User: The target is an aldehyde-activating protein from a Deltaproteobacteria bacterium.

Target sequence: MRLEGTCHCGNIAIVLETEQAPRDLPLRACACSFCRRHGARTTSDPAGRARVGIQDRALTSRYVFGLRTAEMVVCARCGVYCGAVMREGKQAWAVLNANLFLDPAFDRSAQSVSYEGETAEQRIARRKRLWTPVELLEP

Starting nanobody, numbered sequentially: EVQLVESGGGLVQAGGSLRLSCAASGSISSINAMGWYRQAPGKQRVVVASISRSGLIKYSNSVKGRFTISRDNAKNTVYLQMNSLKPEDTAVYYCWLEGRRLRAYWGQGTQVTVSS

Predicted starting complex, target first:
Amino acid sequence: MRLEGTCHCGNIAIVLETEQAPRDLPLRACACSFCRRHGARTTSDPAGRARVGIQDRALTSRYVFGLRTAEMVVCARCGVYCGAVMREGKQAWAVLNANLFLDPAFDRSAQSVSYEGETAEQRIARRKRLWTPVELLEP
Amino acid sequence: EVQLVESGGGLVQAGGSLRLSCAASGSISSINAMGWYRQAPGKQRVVVASISRSGLIKYSNSVKGRFTISRDNAKNTVYLQMNSLKPEDTAVYYCWLEGRRLRAYWGQGTQVTVSS
């Protein structure tokens, strides 16, 4: 399976390649104040591969807050939150906003999740286990 | 416009081998990845193998150790060497290419049939 989506203006594209059916992918709604403000519902596959493509770097925000362990990729032109990326050396992992896929397989309830109280180390370890290996493609 | 032409499909006995090729032509100035998907009758099209611009190779679990993807950059051609073929590998095999905007382009497909 190949799931494709863009932000509203097309500046940022996301791809998830997975052997799972889209309806079997996790759909999580993080309770943090950033994700709640966006109404974000994220998905990932640790056995899959993701790509995030950026057309114009100047129109792309990489927002960092809290423990500062990941960057939230937001299109500065149209305001769409596309996903979060965590880097460690040459490796990177992402969680993707499933709303961008515009796929009926995600027309279901998301699992509410809260990561309040995690240390930075616990957060990084969880993401390495659950997020998708990602390649960030920039001009 | 990008065009993809697959070749090398056919009928083969179980345990045999086939080599698929796919030549890309047209406006191919920005290729992020190329590879192969397959679709068995009544099933969804699924990934088989891919190779990125950076050389990252991925295989589906069902073909690891039996299939090998490779690329000839001078000819803009991707190959799939398929060894130890099983009846379960019977499908239409589609070449695909991912452009700079992460849009996928597809070939017309080539039939692979593995008889017992």

Model: All structures and outcomes here come from computer predictions, with nothing measured at the bench.

User: What happens with proline in place of the binder's Ser50 and isoleucine in place of Leu102?

Model: Predicted affinity decreases, and no reliable pose emerges. Ser50, in CDR2, only grazes the target's Glu17. Leu102, in CDR3, makes a backbone hydrogen bond to the target's Arg2 and nestles against its Ala13, Val15, Arg51, Val52 and Gly53. Isoleucine's earlier branching may fit badly there, though proline could also be responsible.

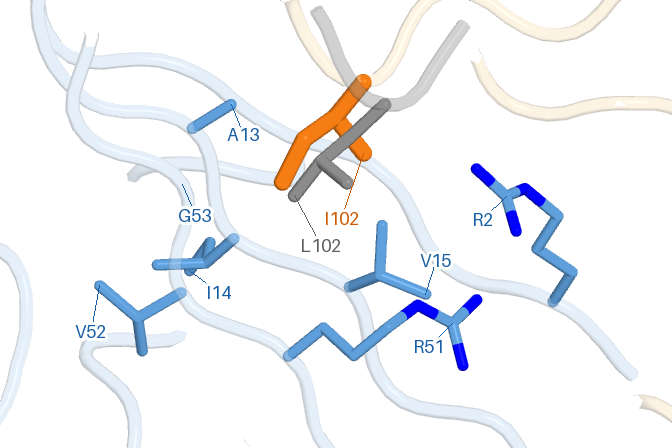
Isoleucine in place of Leu102 near target Ala13, Val15 and Arg51, with the old side chain gray, the new orange and target residues blue. In every panel, a dashed line is a polar contact in that particular model; the text counts only contacts that most of the models share.

User: And lysine in place of Arg103, with valine in place of Ala104?

Model: This variant decreases predicted affinity and cannot be placed confidently. In CDR3, Arg103 brushes the target's Arg2 while Ala104 rests against it. Valine may crowd that spot, but the mutations aren't tested separately.

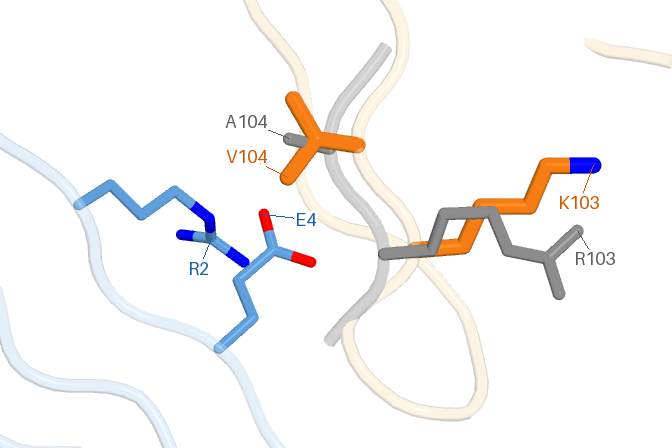
Lysine in place of Arg103 and valine in place of Ala104, with target Arg2 and Glu4.

User: What about threonine in place of Ser50?

Model: Predicted affinity is essentially unchanged. Thr50 finds no lasting contact and the pose shifts. The binder's Tyr37 and Arg101 gain hydrogen bonds, while its Asn32, Lys58 and Glu98 lose packing, perhaps an even trade. The starting design remains the current lead.

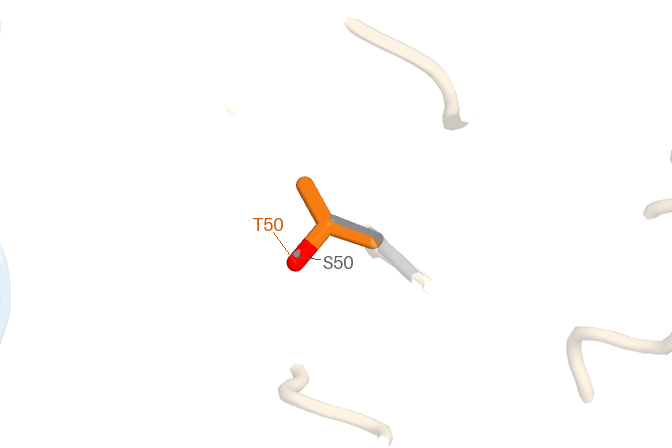
Threonine in place of Ser50, with the old binder overlaid on the new pose and no target residue close enough to draw.

User: Valine in place of Ser54, plus phenylalanine in place of Leu102?

Model: The pair decreases predicted affinity, leaving the pose uncertain. Ser54, in CDR2, has only a glancing contact with the target's Glu135. An aromatic ring may be too bulky for leucine's niche, though valine's part is unknown.

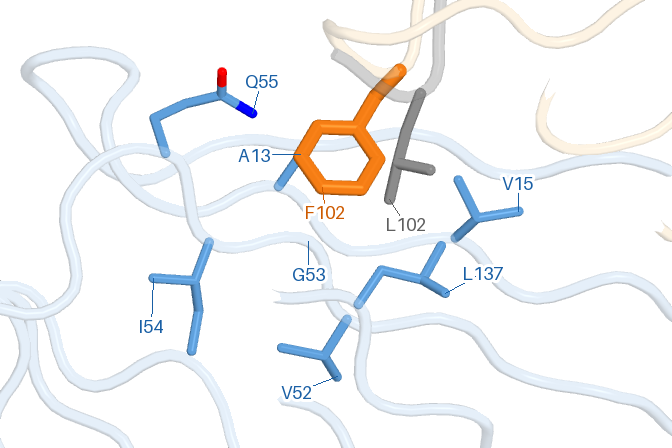
Phenylalanine in place of Leu102, overlaid on the earlier pose near target Ala13, Val15 and Gly53.

User: How about valine in place of Ser30 and methionine in place of Leu56?

Model: Predicted affinity increases, making this the current lead. Position 30, in CDR1, has no stable contact either way. In CDR2, Leu56 skims the target's Arg49, whereas the longer, flexible methionine lies against its Glu135. The binder's Ser52 and Ser54 gain hydrogen bonds to that glutamate, and its Ser60 meets the target's Glu19. CDR2 seems better seated, although neither mutation can be credited alone.

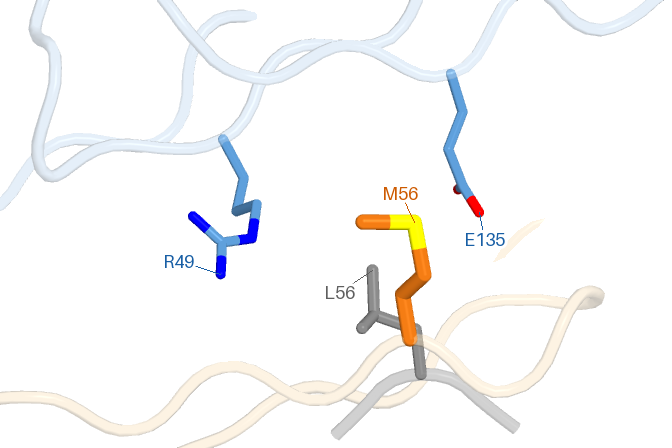
Methionine in place of Leu56, with target Arg49 and Glu135.

User: What does asparagine in place of Leu102 do?

Model: Predicted affinity decreases sharply, with no dependable pose. In the current lead, leucine also reaches the target's Ile14. Asparagine is similar in size but polar, so this largely nonpolar patch probably cannot repay stripping the water from its amide.

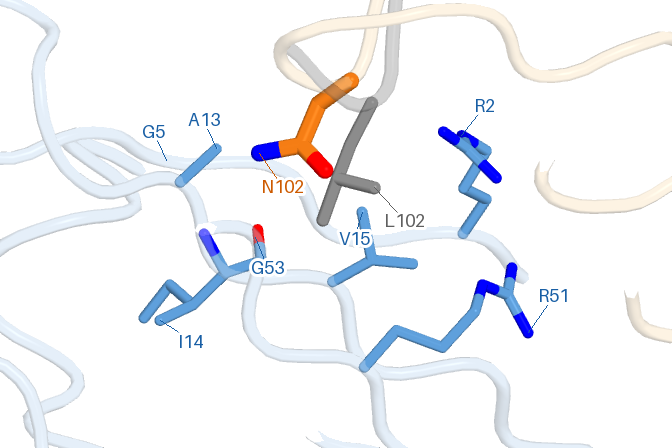
Asparagine in place of Leu102, overlaid on the earlier pose near target Ala13, Ile14 and Val15.

User: Histidine in place of Arg100, together with phenylalanine in place of Arg101?

Model: There is a large decrease in predicted affinity, and the pose becomes unreliable. In CDR3, Arg101 leans on the target's Gln55, which Arg100 hardly reaches. Rings may substitute poorly for long, charged side chains, but these modest contacts don't explain so large a loss.

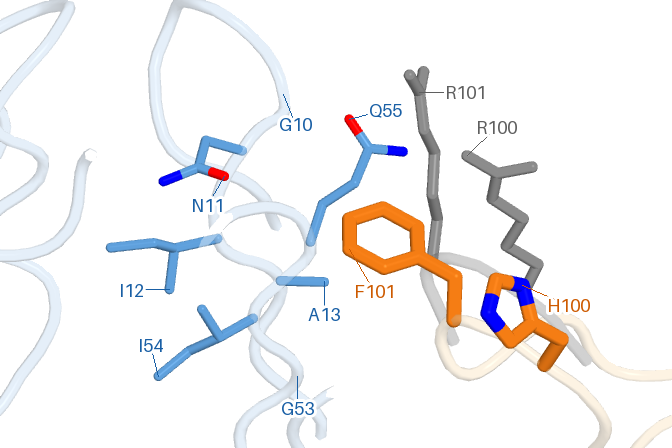
Histidine in place of Arg100 and phenylalanine in place of Arg101, with target Asn11, Ile54 and Gln55.

User: And asparagine in place of Ser52?

Model: It decreases predicted affinity, and no clear pose remains. Serine's hydroxyl hydrogen-bonds to the target's Glu135. Asparagine can donate hydrogen bonds too, but its larger side chain may not fit the spacing.

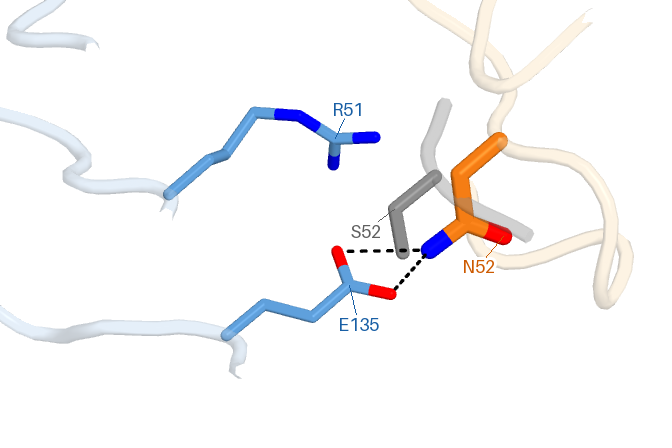
Asparagine in place of Ser52, with target Arg51 and Glu135.

User: What about asparagine in place of Tyr59 and leucine in place of Arg103?

Model: With these, predicted affinity increases, and the variant becomes the current lead. The old residues only graze the target's Glu19 and Arg2, respectively, and neither replacement holds a contact. Elsewhere, the binder's Ser50 gains a hydrogen bond to the target's Glu17, and its Lys58 a salt bridge to Glu19, while its Tyr37 and Leu102 lose some packing. The benefit appears indirect.

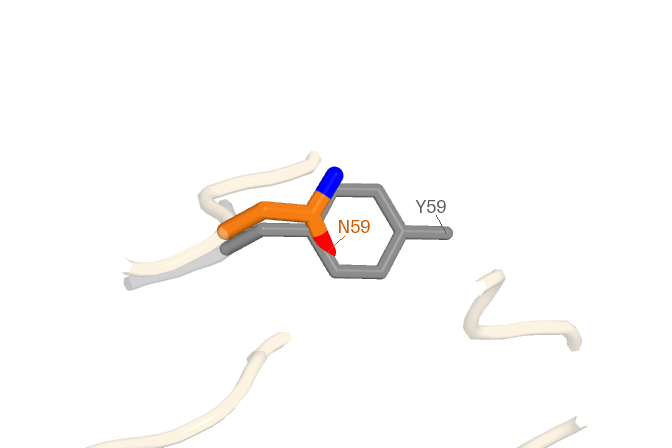
Asparagine in place of Tyr59, with no target residue close enough to draw.

User: Arginine in place of Ser54?

Model: Predicted affinity decreases steeply, without a trustworthy pose. Ser54 hydrogen-bonds to the target's Glu135. Arginine offers a complementary charge, but is probably too long for a spot that a short hydroxyl already reaches.

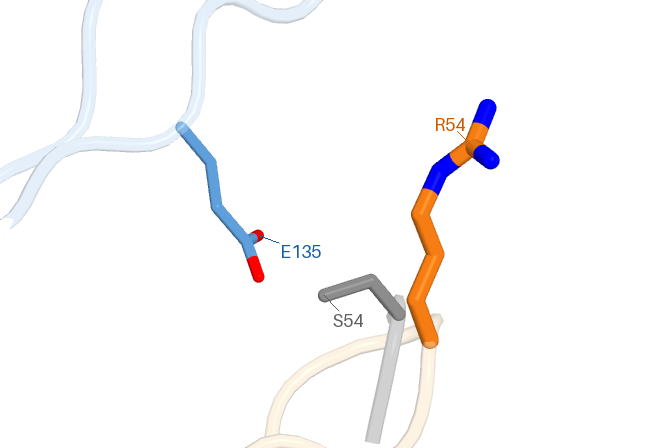
Arginine in place of Ser54, overlaid on the earlier pose beside target Glu135.

User: How does aspartate in place of Ser50 fare, with tyrosine in place of Trp96?

Model: Predicted affinity decreases. Asp50 forms salt bridges with the target's Arg49 and Arg51, but trades serine's hydrogen bond to Glu17 for a nearby like charge. In CDR3, Tyr96 hydrogen-bonds to that glutamate where tryptophan packed against it. The binder's Glu98 also ends up near it, and its Lys58 loses the salt bridge. Crowded negative charges may outweigh the gains.

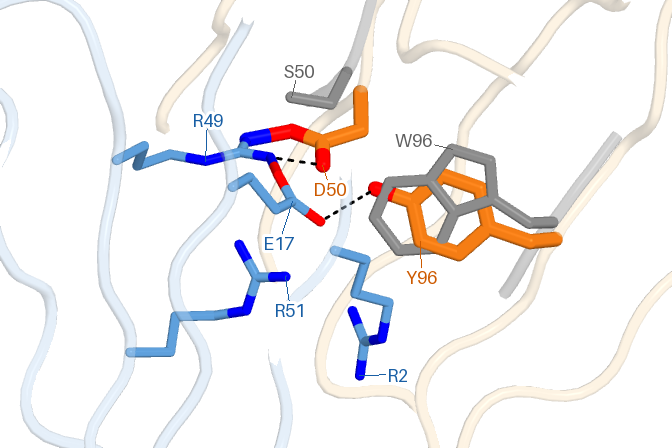
Aspartate in place of Ser50 and tyrosine in place of Trp96, with target Glu17, Arg49 and Arg51.

User: Valine in place of Leu102?

Model: A large decrease in predicted affinity follows, with no convincing pose. Valine is nonpolar but shorter, and probably cannot span the target strands carrying Ala13, Val15 and Gly53. Shape appears to matter as well as hydrophobicity.

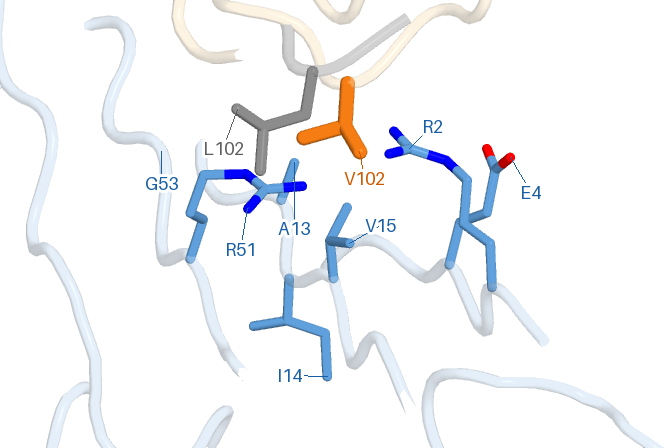
Valine in place of Leu102, overlaid on the earlier pose near target Ala13, Val15 and Gly53.

User: And phenylalanine in place of Leu102, with glutamine in place of Ala104?

Model: Predicted affinity decreases greatly, and the binder has no assured placement. Both side chains grow, one in leucine's niche and the other against the target's Arg2, so either could cause crowding.

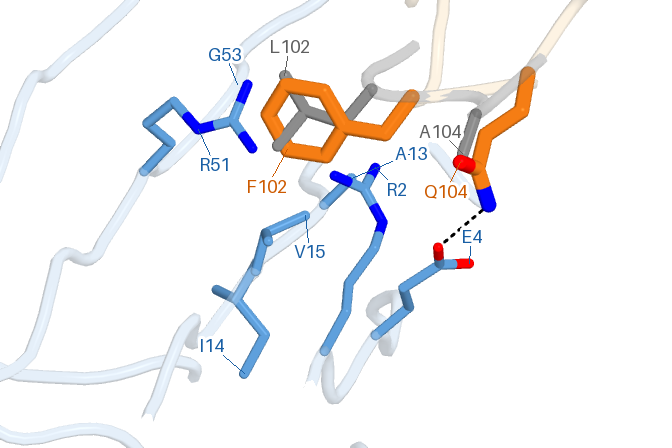
Phenylalanine in place of Leu102 and glutamine in place of Ala104, with target Arg2, Val15 and Arg51.

User: Glutamine in place of Ala33, and glycine in place of Ser50?

Model: Together they decrease predicted affinity substantially, leaving the pose unresolved. Ala33, in CDR1, sits against the target's Arg51, where glutamine may lack room. Glycine removes the hydroxyl that bonds to the target's Glu17. Either could matter.

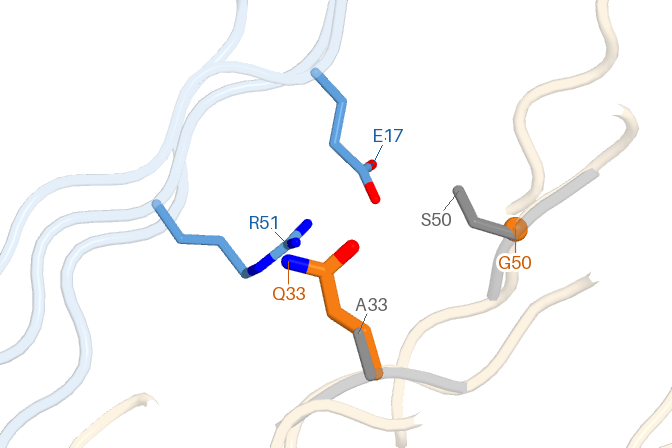
Glutamine in place of Ala33 and glycine in place of Ser50, overlaid on the earlier pose with target Glu17 and Arg51.

User: What about leucine in place of Lys58?

Model: Predicted affinity increases strongly, and this becomes the current lead. In CDR2, lysine makes a salt bridge to the target's Glu19, hydrogen-bonds to its Ala47 backbone and lies along its Arg49. Leucine gives up the polar bonds and packs against Glu17 and Arg49. The binder's framework Tyr37 gains packing on the target's Met1 and Arg2, plus a hydrogen bond to the Met1 backbone. Covering the carbon stems of charged residues seems worth more here than the salt bridge.

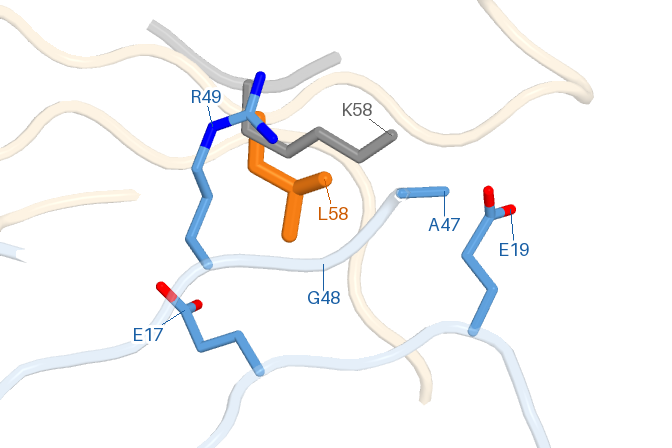
Leucine in place of Lys58, with target Glu17, Glu19, Ala47 and Arg49.

User: Proline in place of Ser50, with phenylalanine in place of Leu58?

Model: Here predicted affinity decreases. Proline touches the target's Glu17 but loses the hydrogen bond. Phenylalanine keeps leucine's partners and adds the target's Thr18 and Gly48, and the binder's Asn61 gains a hydrogen bond to Glu19. However, the binder's Ala33 leaves the target's Arg51 and its Tyr37 leaves Met1, suggesting the local gains cost fit elsewhere.

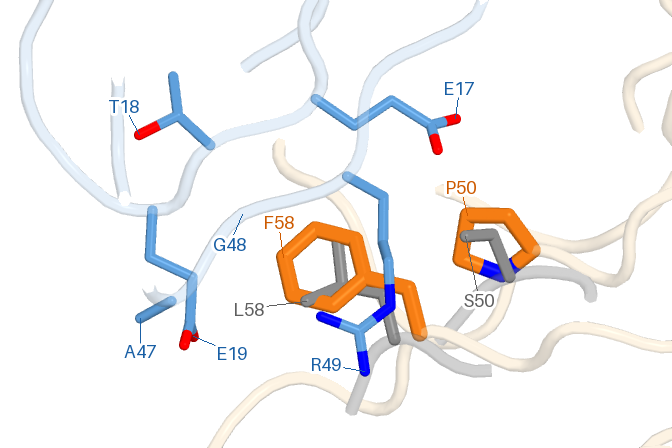
Proline in place of Ser50 and phenylalanine in place of Leu58, with target Glu17, Thr18, Gly48 and Arg49.

User: Glycine in place of Ser54, and proline in place of Leu58?

Model: The decrease in predicted affinity is large. Glycine keeps the backbone hydrogen bond to the target's Glu135 but loses the side-chain one. Proline retains the target's Arg49 but misses Glu17. The binder's Ile57 gains packing on that arginine, yet its Ala33 and Tyr37 lose their holds on the target's Arg51 and Met1. Both mutations plausibly contribute.

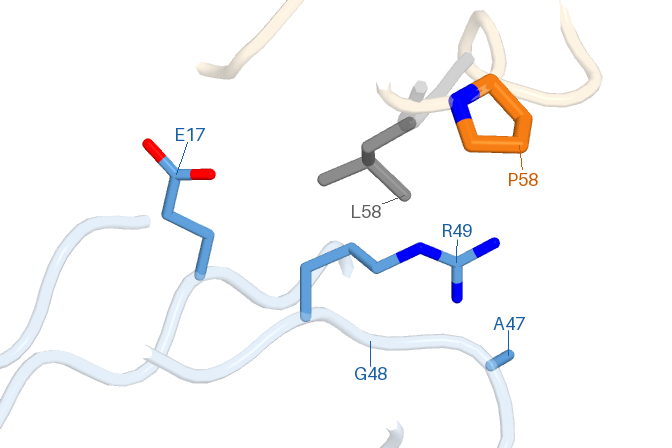
Proline in place of Leu58, with target Glu17 and Arg49.

User: And glutamine in place of Glu98?

Model: Predicted affinity decreases markedly. In CDR3, Glu98 packs against and forms salt bridges with the target's Arg2 and Arg51. Glutamine, similarly shaped but neutral, keeps no lasting contact, and the binder adopts a different pose. The charge probably anchors the arrangement.

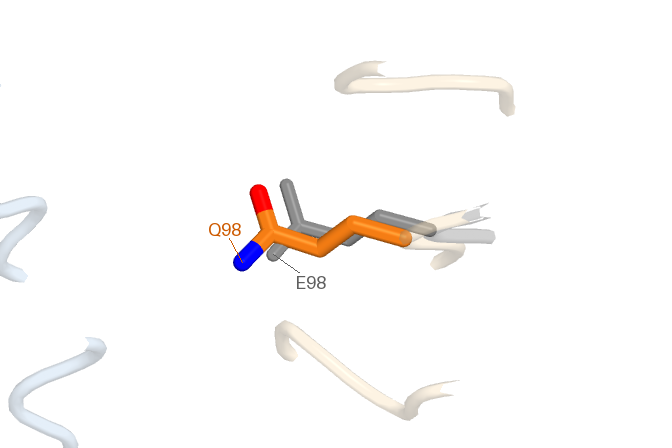
Glutamine in place of Glu98, with the old binder overlaid on the new pose and no target residue close enough to draw.

User: Which design is best overall?

Model: The one carrying Val30, Met56, Leu58, Asn59 and Leu103. Its predicted affinity is far above the starting design's, and its interface is confidently modelled.

Its sequence: EVQLVESGGGLVQAGGSLRLSCAASGSISVINAMGWYRQAPGKQRVVVASISRSGMILNSNSVKGRFTISRDNAKNTVYLQMNSLKPEDTAVYYCWLEGRRLLAYWGQGTQVTVSS

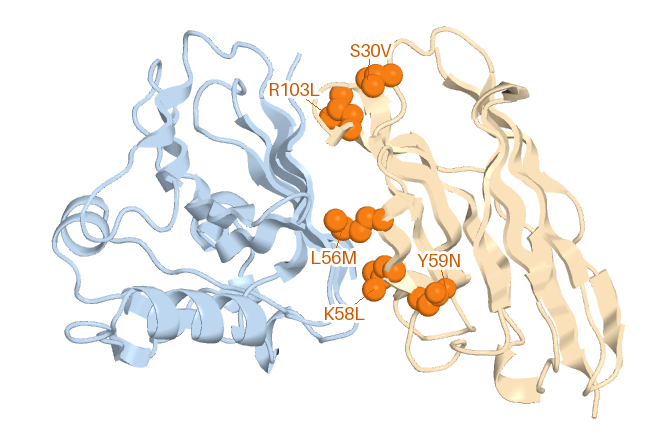
The final complex, with the target pale blue, the binder pale orange and side chains differing from the start as orange spheres.

User: What does this target want from a binder?

Model: In CDR3, the predictions favor leucine at 102, against the target's Ala13, Ile14, Val15 and Gly53, and a negative charge at 98, between its Arg2 and Arg51. In CDR2, they favor leucine at 58, across the target's Glu17 and Arg49, with small hydroxyl side chains at 50 for Glu17 and at 52 and 54 for Glu135. The binder's Met56, Tyr37, Trp96 and Arg101 and its small Ala33 and Ala104 support the interface, though none is tested alone.

The predictions disfavor polar, shorter or, less certainly, bulkier replacements at 102, larger side chains at 52 and 54, and neutralizing 98. They also caution against proline in CDR2 and extra negative charge near the target's Glu17.